The target is a carrier domain-containing protein from Pseudomonadota.

Target sequence: MEPKQLVDALIAIIGQIQTDSELECPPLTGATKPVGAVPEFDSKVWPVATTILATEINVPIPDDVNIFIDETTKAPRSIEEIAVFVCELQKKQGEKQAAA

Starting binder sequence: SVVLTAEEARELLREMRREARRLLREPERQAIRRFERMAEEAYGPDEEDFEEMLRLFRKAARRFLIKRLRRRAGGSGLDEEIKQIVDDVMAEFQ

Modelled complex:
Amino acid sequence: MEPKQLVDALIAIIGQIQTDSELECPPLTGATKPVGAVPEFDSKVWPVATTILATEINVPIPDDVNIFIDETTKAPRSIEEIAVFVCELQKKQGEKQAAA
Amino acid sequence: SVVLTAEEARELLREMRREARRLLREPERQAIRRFERMAEEAYGPDEEDFEEMLRLFRKAARRFLIKRLRRRAGGSGLDEEIKQIVDDVMAEFQ
Repeated sequence: MEPKQLVDALIAIIGQIQTDSELECPPLTGATKPVGAVPEFDSKVWPVATTILATEINVPIPDDVNIFIDETTKAPRSIEEIAVFVCELQKKQGEKQAAA
Repeated sequence: SVVLTAEEARELLREMRREARRLLREPERQAIRRFERMAEEAYGPDEEDFEEMLRLFRKAARRFLIKRLRRRAGGSGLDEEIKQIVDDVMAEFQ
């Protein structure tokens, strides 16, 4: 899956979560950092967004991986950075299956 | 625009019900595990947040399941049956 398709999926998922929560949603782009820019997009919401994304794209995301915050720098990721990060997870899963 | 016999429709509905159960069970467990990992942090979400997480997850999961089952039905005109299947399966996980 290409990062652009993942960006579109993330925008849709985040927007729908804001609707379900009856919260405002700013215009979302690849440059948006959900943590910080999206109202009340906090740790109770991250499990929902991560799980739905992983299920929709059929890519396992480990339970202890935070796609929204870079754990090394503690910096929030933009939607584009999240998409690239998840694409790399997908490539690693595909490489493991092919190597077996 | 697919026309199914009564037998074909029953078999498709059984398959969709089985698929819905399979698709819901593991993702809900994953969402709960991710929440639990977050809750271990000093400023993590609490028990009231857990109920809200589940509510939001189930709304999102319902949309996902309906979308997936519509794709499987291939335009067979079973939208109301699909919605009923998804609602029934989600009630099983209560």

Every structure and every change in binding described here is a computed prediction, and none has been measured.

The first step makes the substitution E52H in the binder, and predicted affinity falls. On binder helix 2, both glutamate and histidine lie against the target's K44, but the binder's M38 and P45 lose touch with target S43. A mostly neutral histidine may be a poorer neighbor for lysine than a negative glutamate is. The starting design remains the running best.

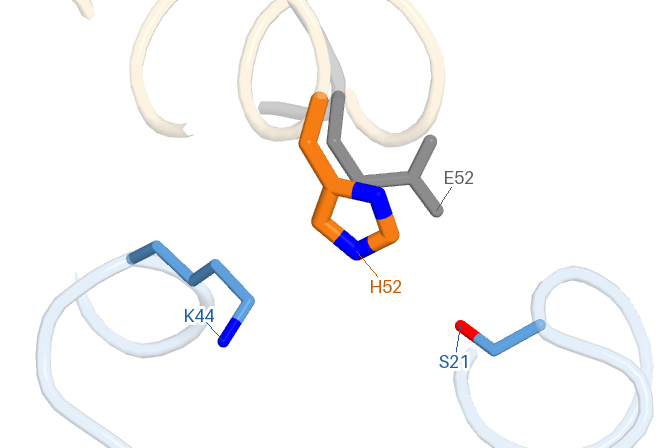
E52H beside target S21 and K44, with the old side chain in gray, the new one in orange and target residues in blue. These views use one predicted model apiece and draw its polar contacts as dashes; the discussion ignores those that don't recur across predictions.

Next comes P45L, which scores level with the running best and is not kept. From the binder loop between helices 1 and 2, leucine touches target S43 and K44 just as proline does. Binder Y43 gains a contact with target S43, and binder K59 a hydrogen bond to the backbone of target D20, without net benefit. Proline's rigid ring seems dispensable here.

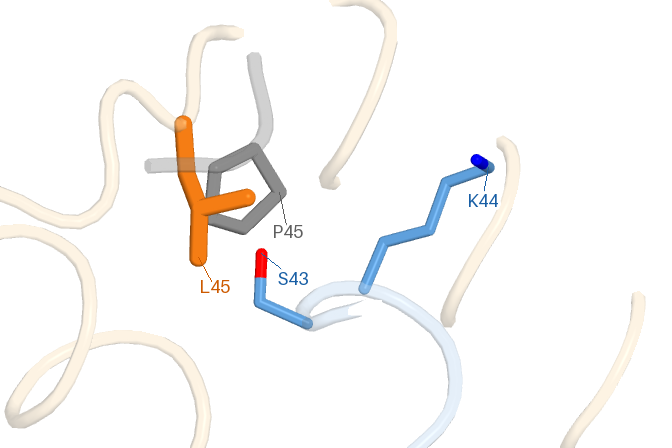
P45L with target S43 and K44.

With M38R, on helix 1, predicted affinity is essentially unchanged. Arginine's long stem preserves methionine's contacts with target S43 and W46, and its charged tip adds a salt bridge to target E71, while binder P45 slips away from target S43. The bridge may only repay the cost of drawing charges out of water. The substitution is set aside.

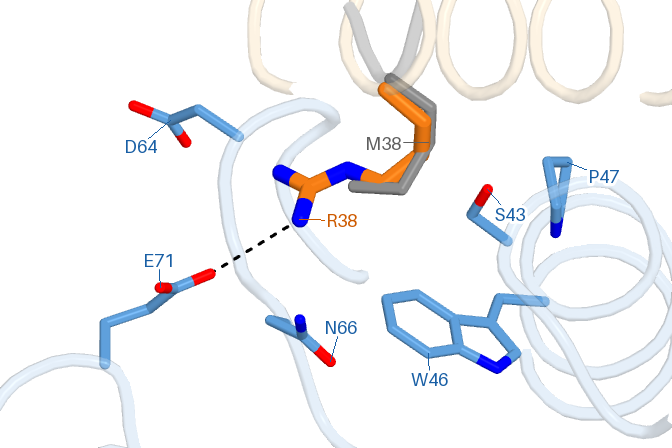
M38R among target S43, W46, P47 and E71.

L56R comes out behind in the prediction. Leucine on helix 2 rests against target D20 and S21, whereas arginine leaves both for target V45 and forms no salt bridge. Binder K59 gains a hydrogen bond to the target backbone, but binder F35 and P45 lose target K44 and S43, respectively. A charge beside nonpolar valine is plausibly a poor fit, and leucine stays.

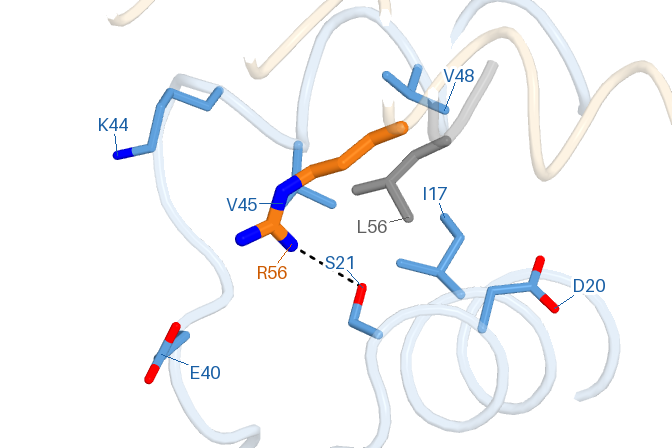
L56R near target D20, S21, K44 and V45.

The substitution R34S is computed to be unfavorable. From helix 1, arginine stretches across target P47, T50 and D63 and hydrogen bonds to target T51 and the backbone of I61. Serine retains only the P47 contact. Although binder Q30 takes over a bond to that backbone, a short side chain apparently cannot replace arginine's combination of reach and hydrogen-bond donors, so R34 is retained.

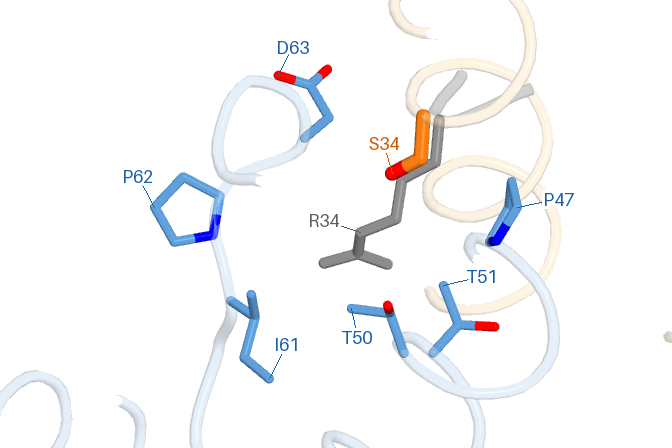
R34S facing target P47, T50, T51, I61 and D63.

One turn along the same helix, R37M makes no appreciable difference to the prediction. Arginine only grazes target D63 and D64, and methionine settles more closely against them, while binder P45 loses target S43. A nonpolar side chain probably gains little from lying on acidic residues. The running best keeps its arginine.

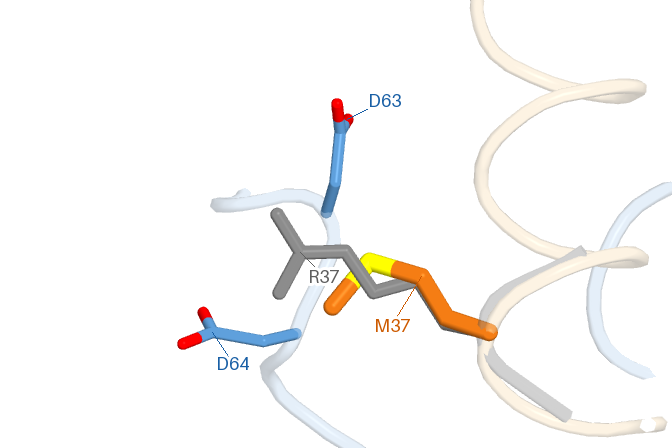
R37M next to target D63 and D64.

R33K scores on a par with the running best and is not adopted. At this helix 1 position, lysine reproduces both arginine's contact with target D63 and the salt bridge to it. Either flexible, positively charged side chain seems able to serve that aspartate.

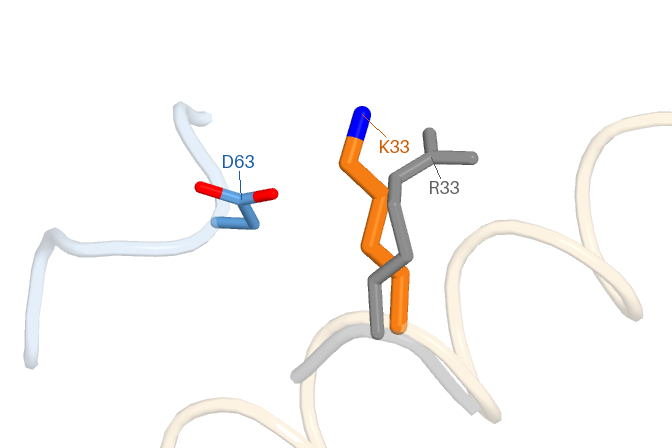
R33K opposite target D63.

After R63L, predicted affinity falls sharply. Arginine on helix 2 lies along target Q16 and forms a salt bridge with target D20. The leucine variant cannot be placed reliably on the target, so there are no new contacts to explain the loss. A branched, nonpolar side chain may suit this polar patch badly, but the result does not show that the salt bridge itself is needed. The substitution is discarded.

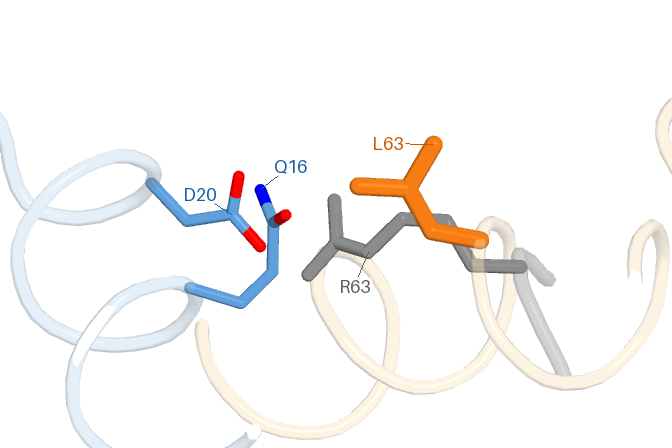
R63L with target Q16 and D20.

L56Y comes out even in the prediction. Tyrosine gives up leucine's contact with target D20, keeps S21 and spreads over I17, K44, V45 and V48. Elsewhere, binder A31 and R37 gain interactions, while binder F35, M38 and F57 lose their contacts with target K44, S43 and T51, respectively. The larger ring appears to redistribute the interface without improving it, and is not carried forward.

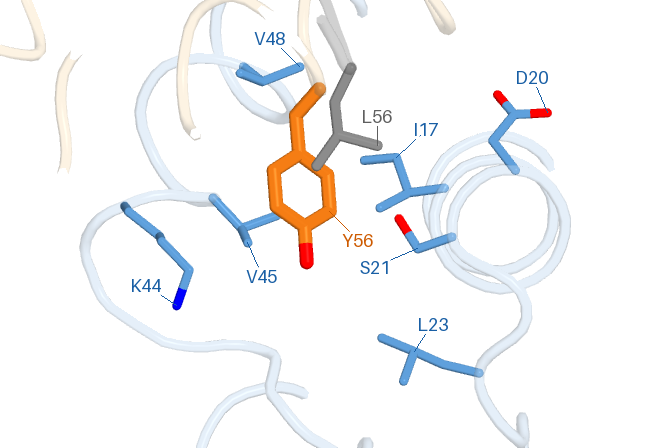
L56Y among target I17, D20, S21, K44, V45 and V48.

M53V scores far below the running best. Methionine extends from helix 2 to target K44 and V48, but valine reaches only K44. Binder F35 and E52 also lose that lysine, although binder R37 gains target D63. The likely cost is the missing hydrophobic contact with V48, perhaps compounded by valine's weaker tendency to form helices. Methionine stays.

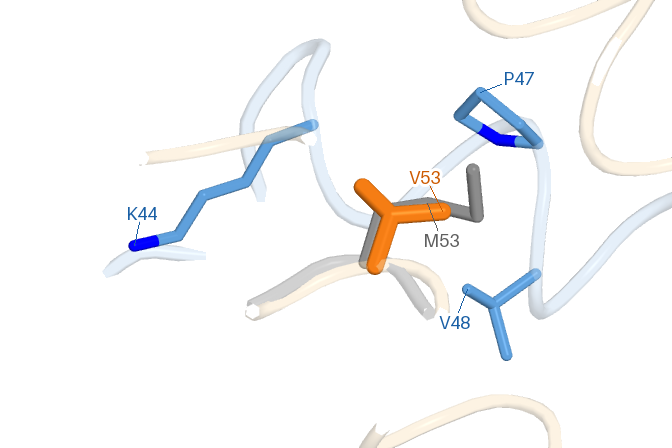
M53V beside target K44, P47 and V48.

Farther along helix 2, F64A is computed to be unfavorable. The phenyl ring covers target T55 and E56, whereas alanine makes no lasting contact with the target. Binder M38 and P45 also part from target S43, and binder L56 from target D20, though binder K59 gains a hydrogen bond there. Removing the ring probably leaves useful surface uncovered. The starting design is still the running best.

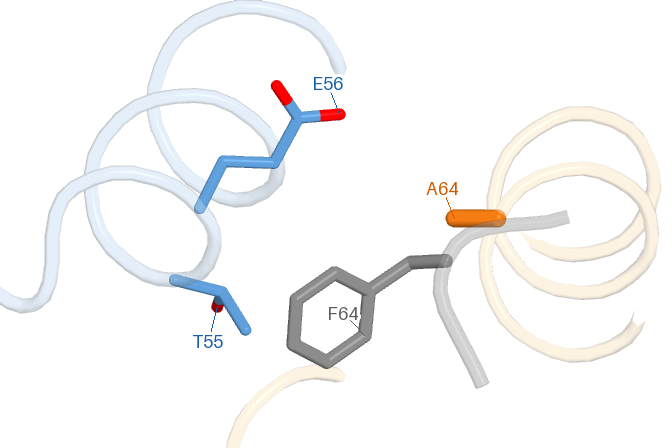
F64A with target T55 and E56.

With M38L, predicted affinity rises. Leucine keeps methionine's contact with target W46 and exchanges polar S43 for the nonpolar ring of P47. Nearby, binder R37 forms a salt bridge with target D64, and binder Y43 a hydrogen bond with target E71. A compact hydrophobic side chain seems to fit the tryptophan and proline well, and the neighbors' new bonds may contribute too. This variant becomes the running best.

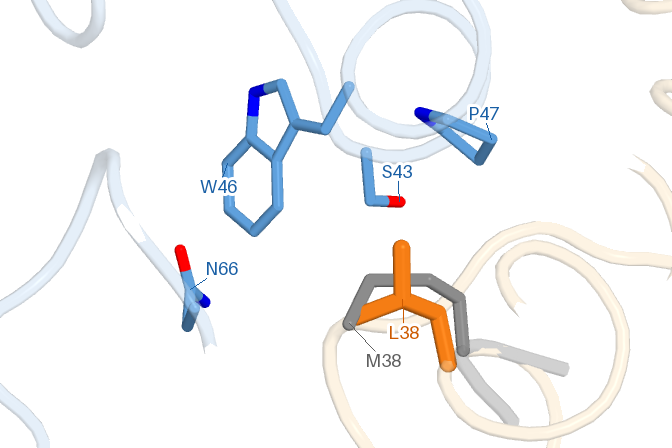
M38L among target S43, W46, P47 and N66.

Made on that background, P27M comes out ahead in the prediction. Proline on helix 1 scarcely reaches target T51 and T55, while methionine lies against both. The backbone of binder A31 gains a hydrogen bond to target T51, and binder R37 a salt bridge to target D63. In exchange, the backbone of binder Y43 loses its bond to target S43, and binder L56 and F57 lose target D20 and V48, respectively. Longer reach may explain the gain, as may relieving a helix of proline. The running best now carries M38L+P27M.

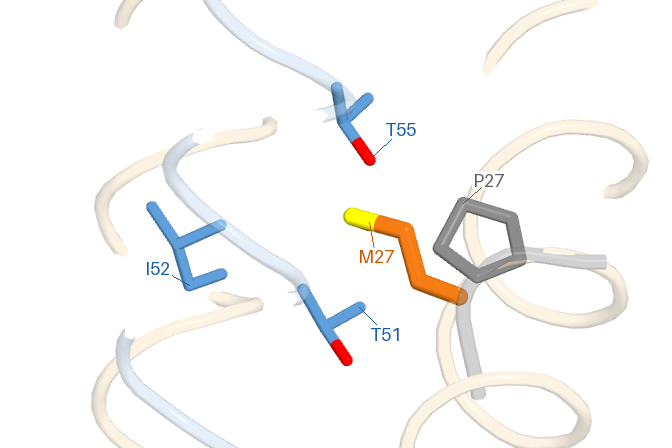
P27M facing target T51, I52 and T55.

In the binder loop, Y43S leaves predicted affinity about where it was. Tyrosine leans on target W46, and serine has no stable partner on the target, while binder F35 regains target K44. The ring's contact appears to be minor or easily offset. The running best is unchanged.

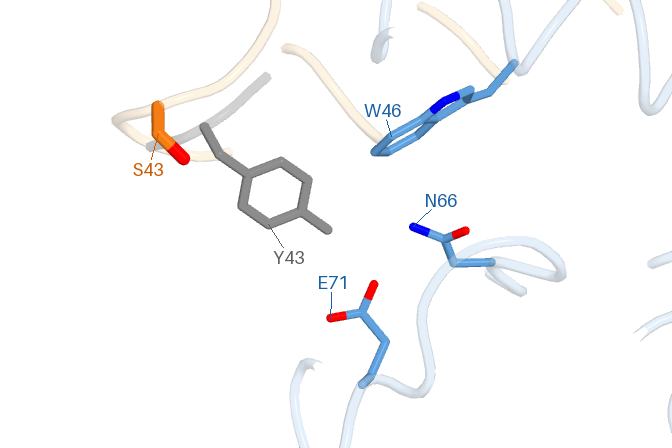
Binder Y43S near target W46, N66 and E71.

F64Y scores level with the running best, in which phenylalanine now touches target I52 as well as T55 and E56. Tyrosine keeps T55 and E56, and the salt bridge to target E56 passes from binder R71 to binder K67. The added hydroxyl seems to be tolerated without offering anything, so it is not kept.

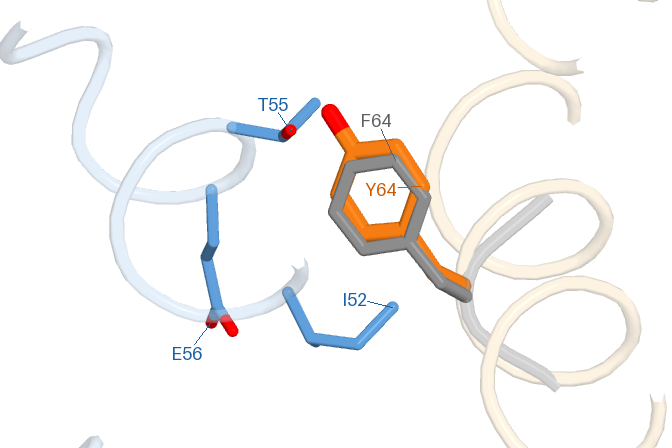
F64Y beside target I52, T55 and E56.

At the same position, F64H is computed to be neutral. Histidine also covers target T55 and E56 without reaching I52, and the salt bridge from binder R71 to target E56 disappears. Taken with alanine and tyrosine, this suggests that having a ring over T55 and E56 matters more than which ring it is. Phenylalanine remains.

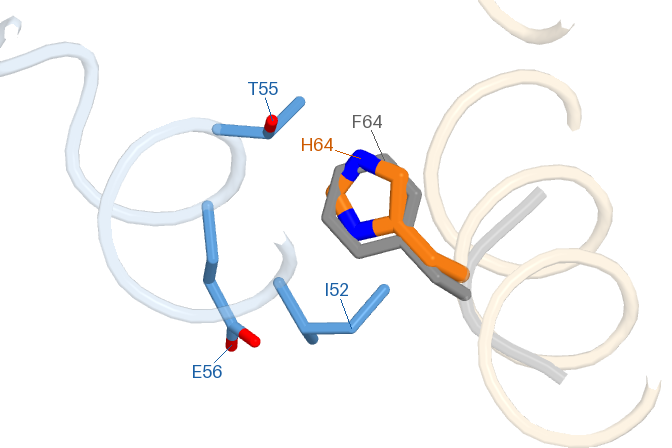
F64H beside target I52, T55 and E56.

Predicted affinity holds steady with R68N. Arginine on helix 2 donates a hydrogen bond to the backbone of target T55, and the shorter asparagine has no persistent contact with the target. That bond may be worth little because water can take its place. The substitution is not carried forward.

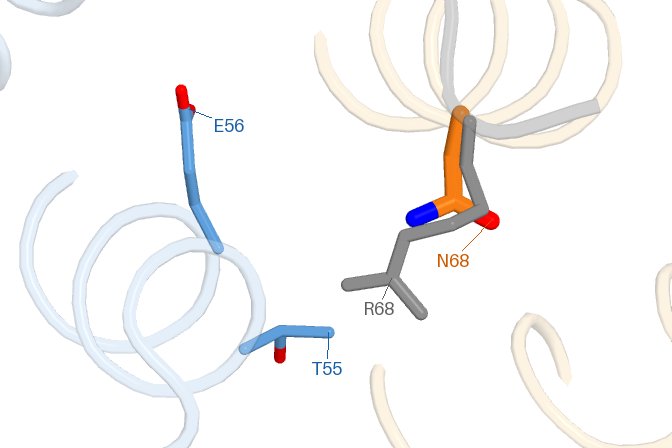
R68N near target T55 and E56.

R63E comes out about even in the prediction and is not adopted. Glutamate maintains the contact with target Q16, but replaces the salt bridge to target D20 with a nearby like charge, and binder M53 loses target P47. The contacts do not explain why this costs so little. Set against R63L, the result suggests that a polar side chain matters more here than the sign of its charge.

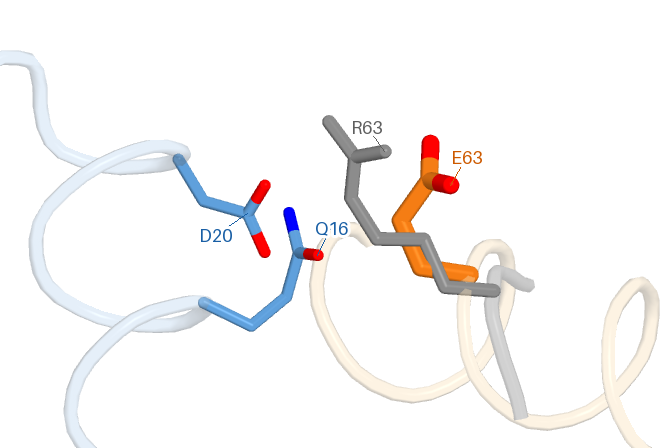
R63E with target Q16 and D20.

The best design overall is P27M+M38L, which scores far above the starting binder and has a confidently predicted interface.

Final binder sequence: SVVLTAEEARELLREMRREARRLLREMERQAIRRFERLAEEAYGPDEEDFEEMLRLFRKAARRFLIKRLRRRAGGSGLDEEIKQIVDDVMAEFQ

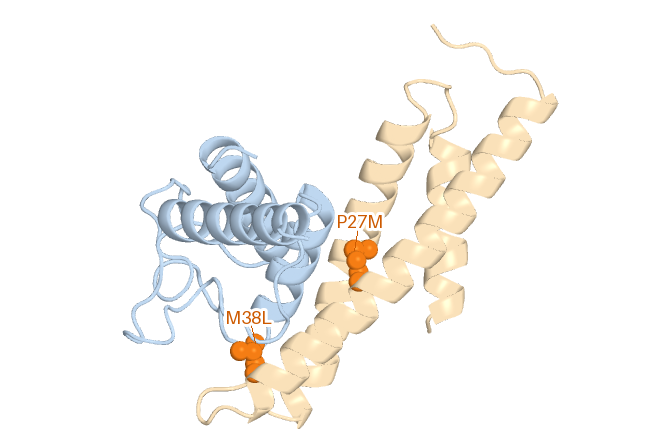
The whole final complex, with the target in pale blue, the binder in pale orange and the side chains from P27M+M38L as orange spheres.

Against this target, the predictions favor hydrophobic side chains shaped to meet the helical surface running from W46 to T55. On the binder, that means leucine at 38 against target W46 and P47, methionine at 27 against target T51 and T55, methionine at 53 reaching target V48, and an aromatic ring at 64 over target T55 and E56. They also favor polar support: arginine at 34 for its hydrogen bonds to target T51 and I61, glutamate at 52 beside target K44, and a side chain of either charge at 63 next to target Q16.

Binder positions 33, 37, 43, 45 and 68 tolerate the replacements tried, and an added salt bridge or a broader set of contacts does not by itself raise predicted affinity. What the predictions advise against is trimming binder positions 34, 53 or 64 to small side chains, or placing histidine at 52, arginine at 56 or leucine at 63, with the heaviest penalties falling on M53V and R63L.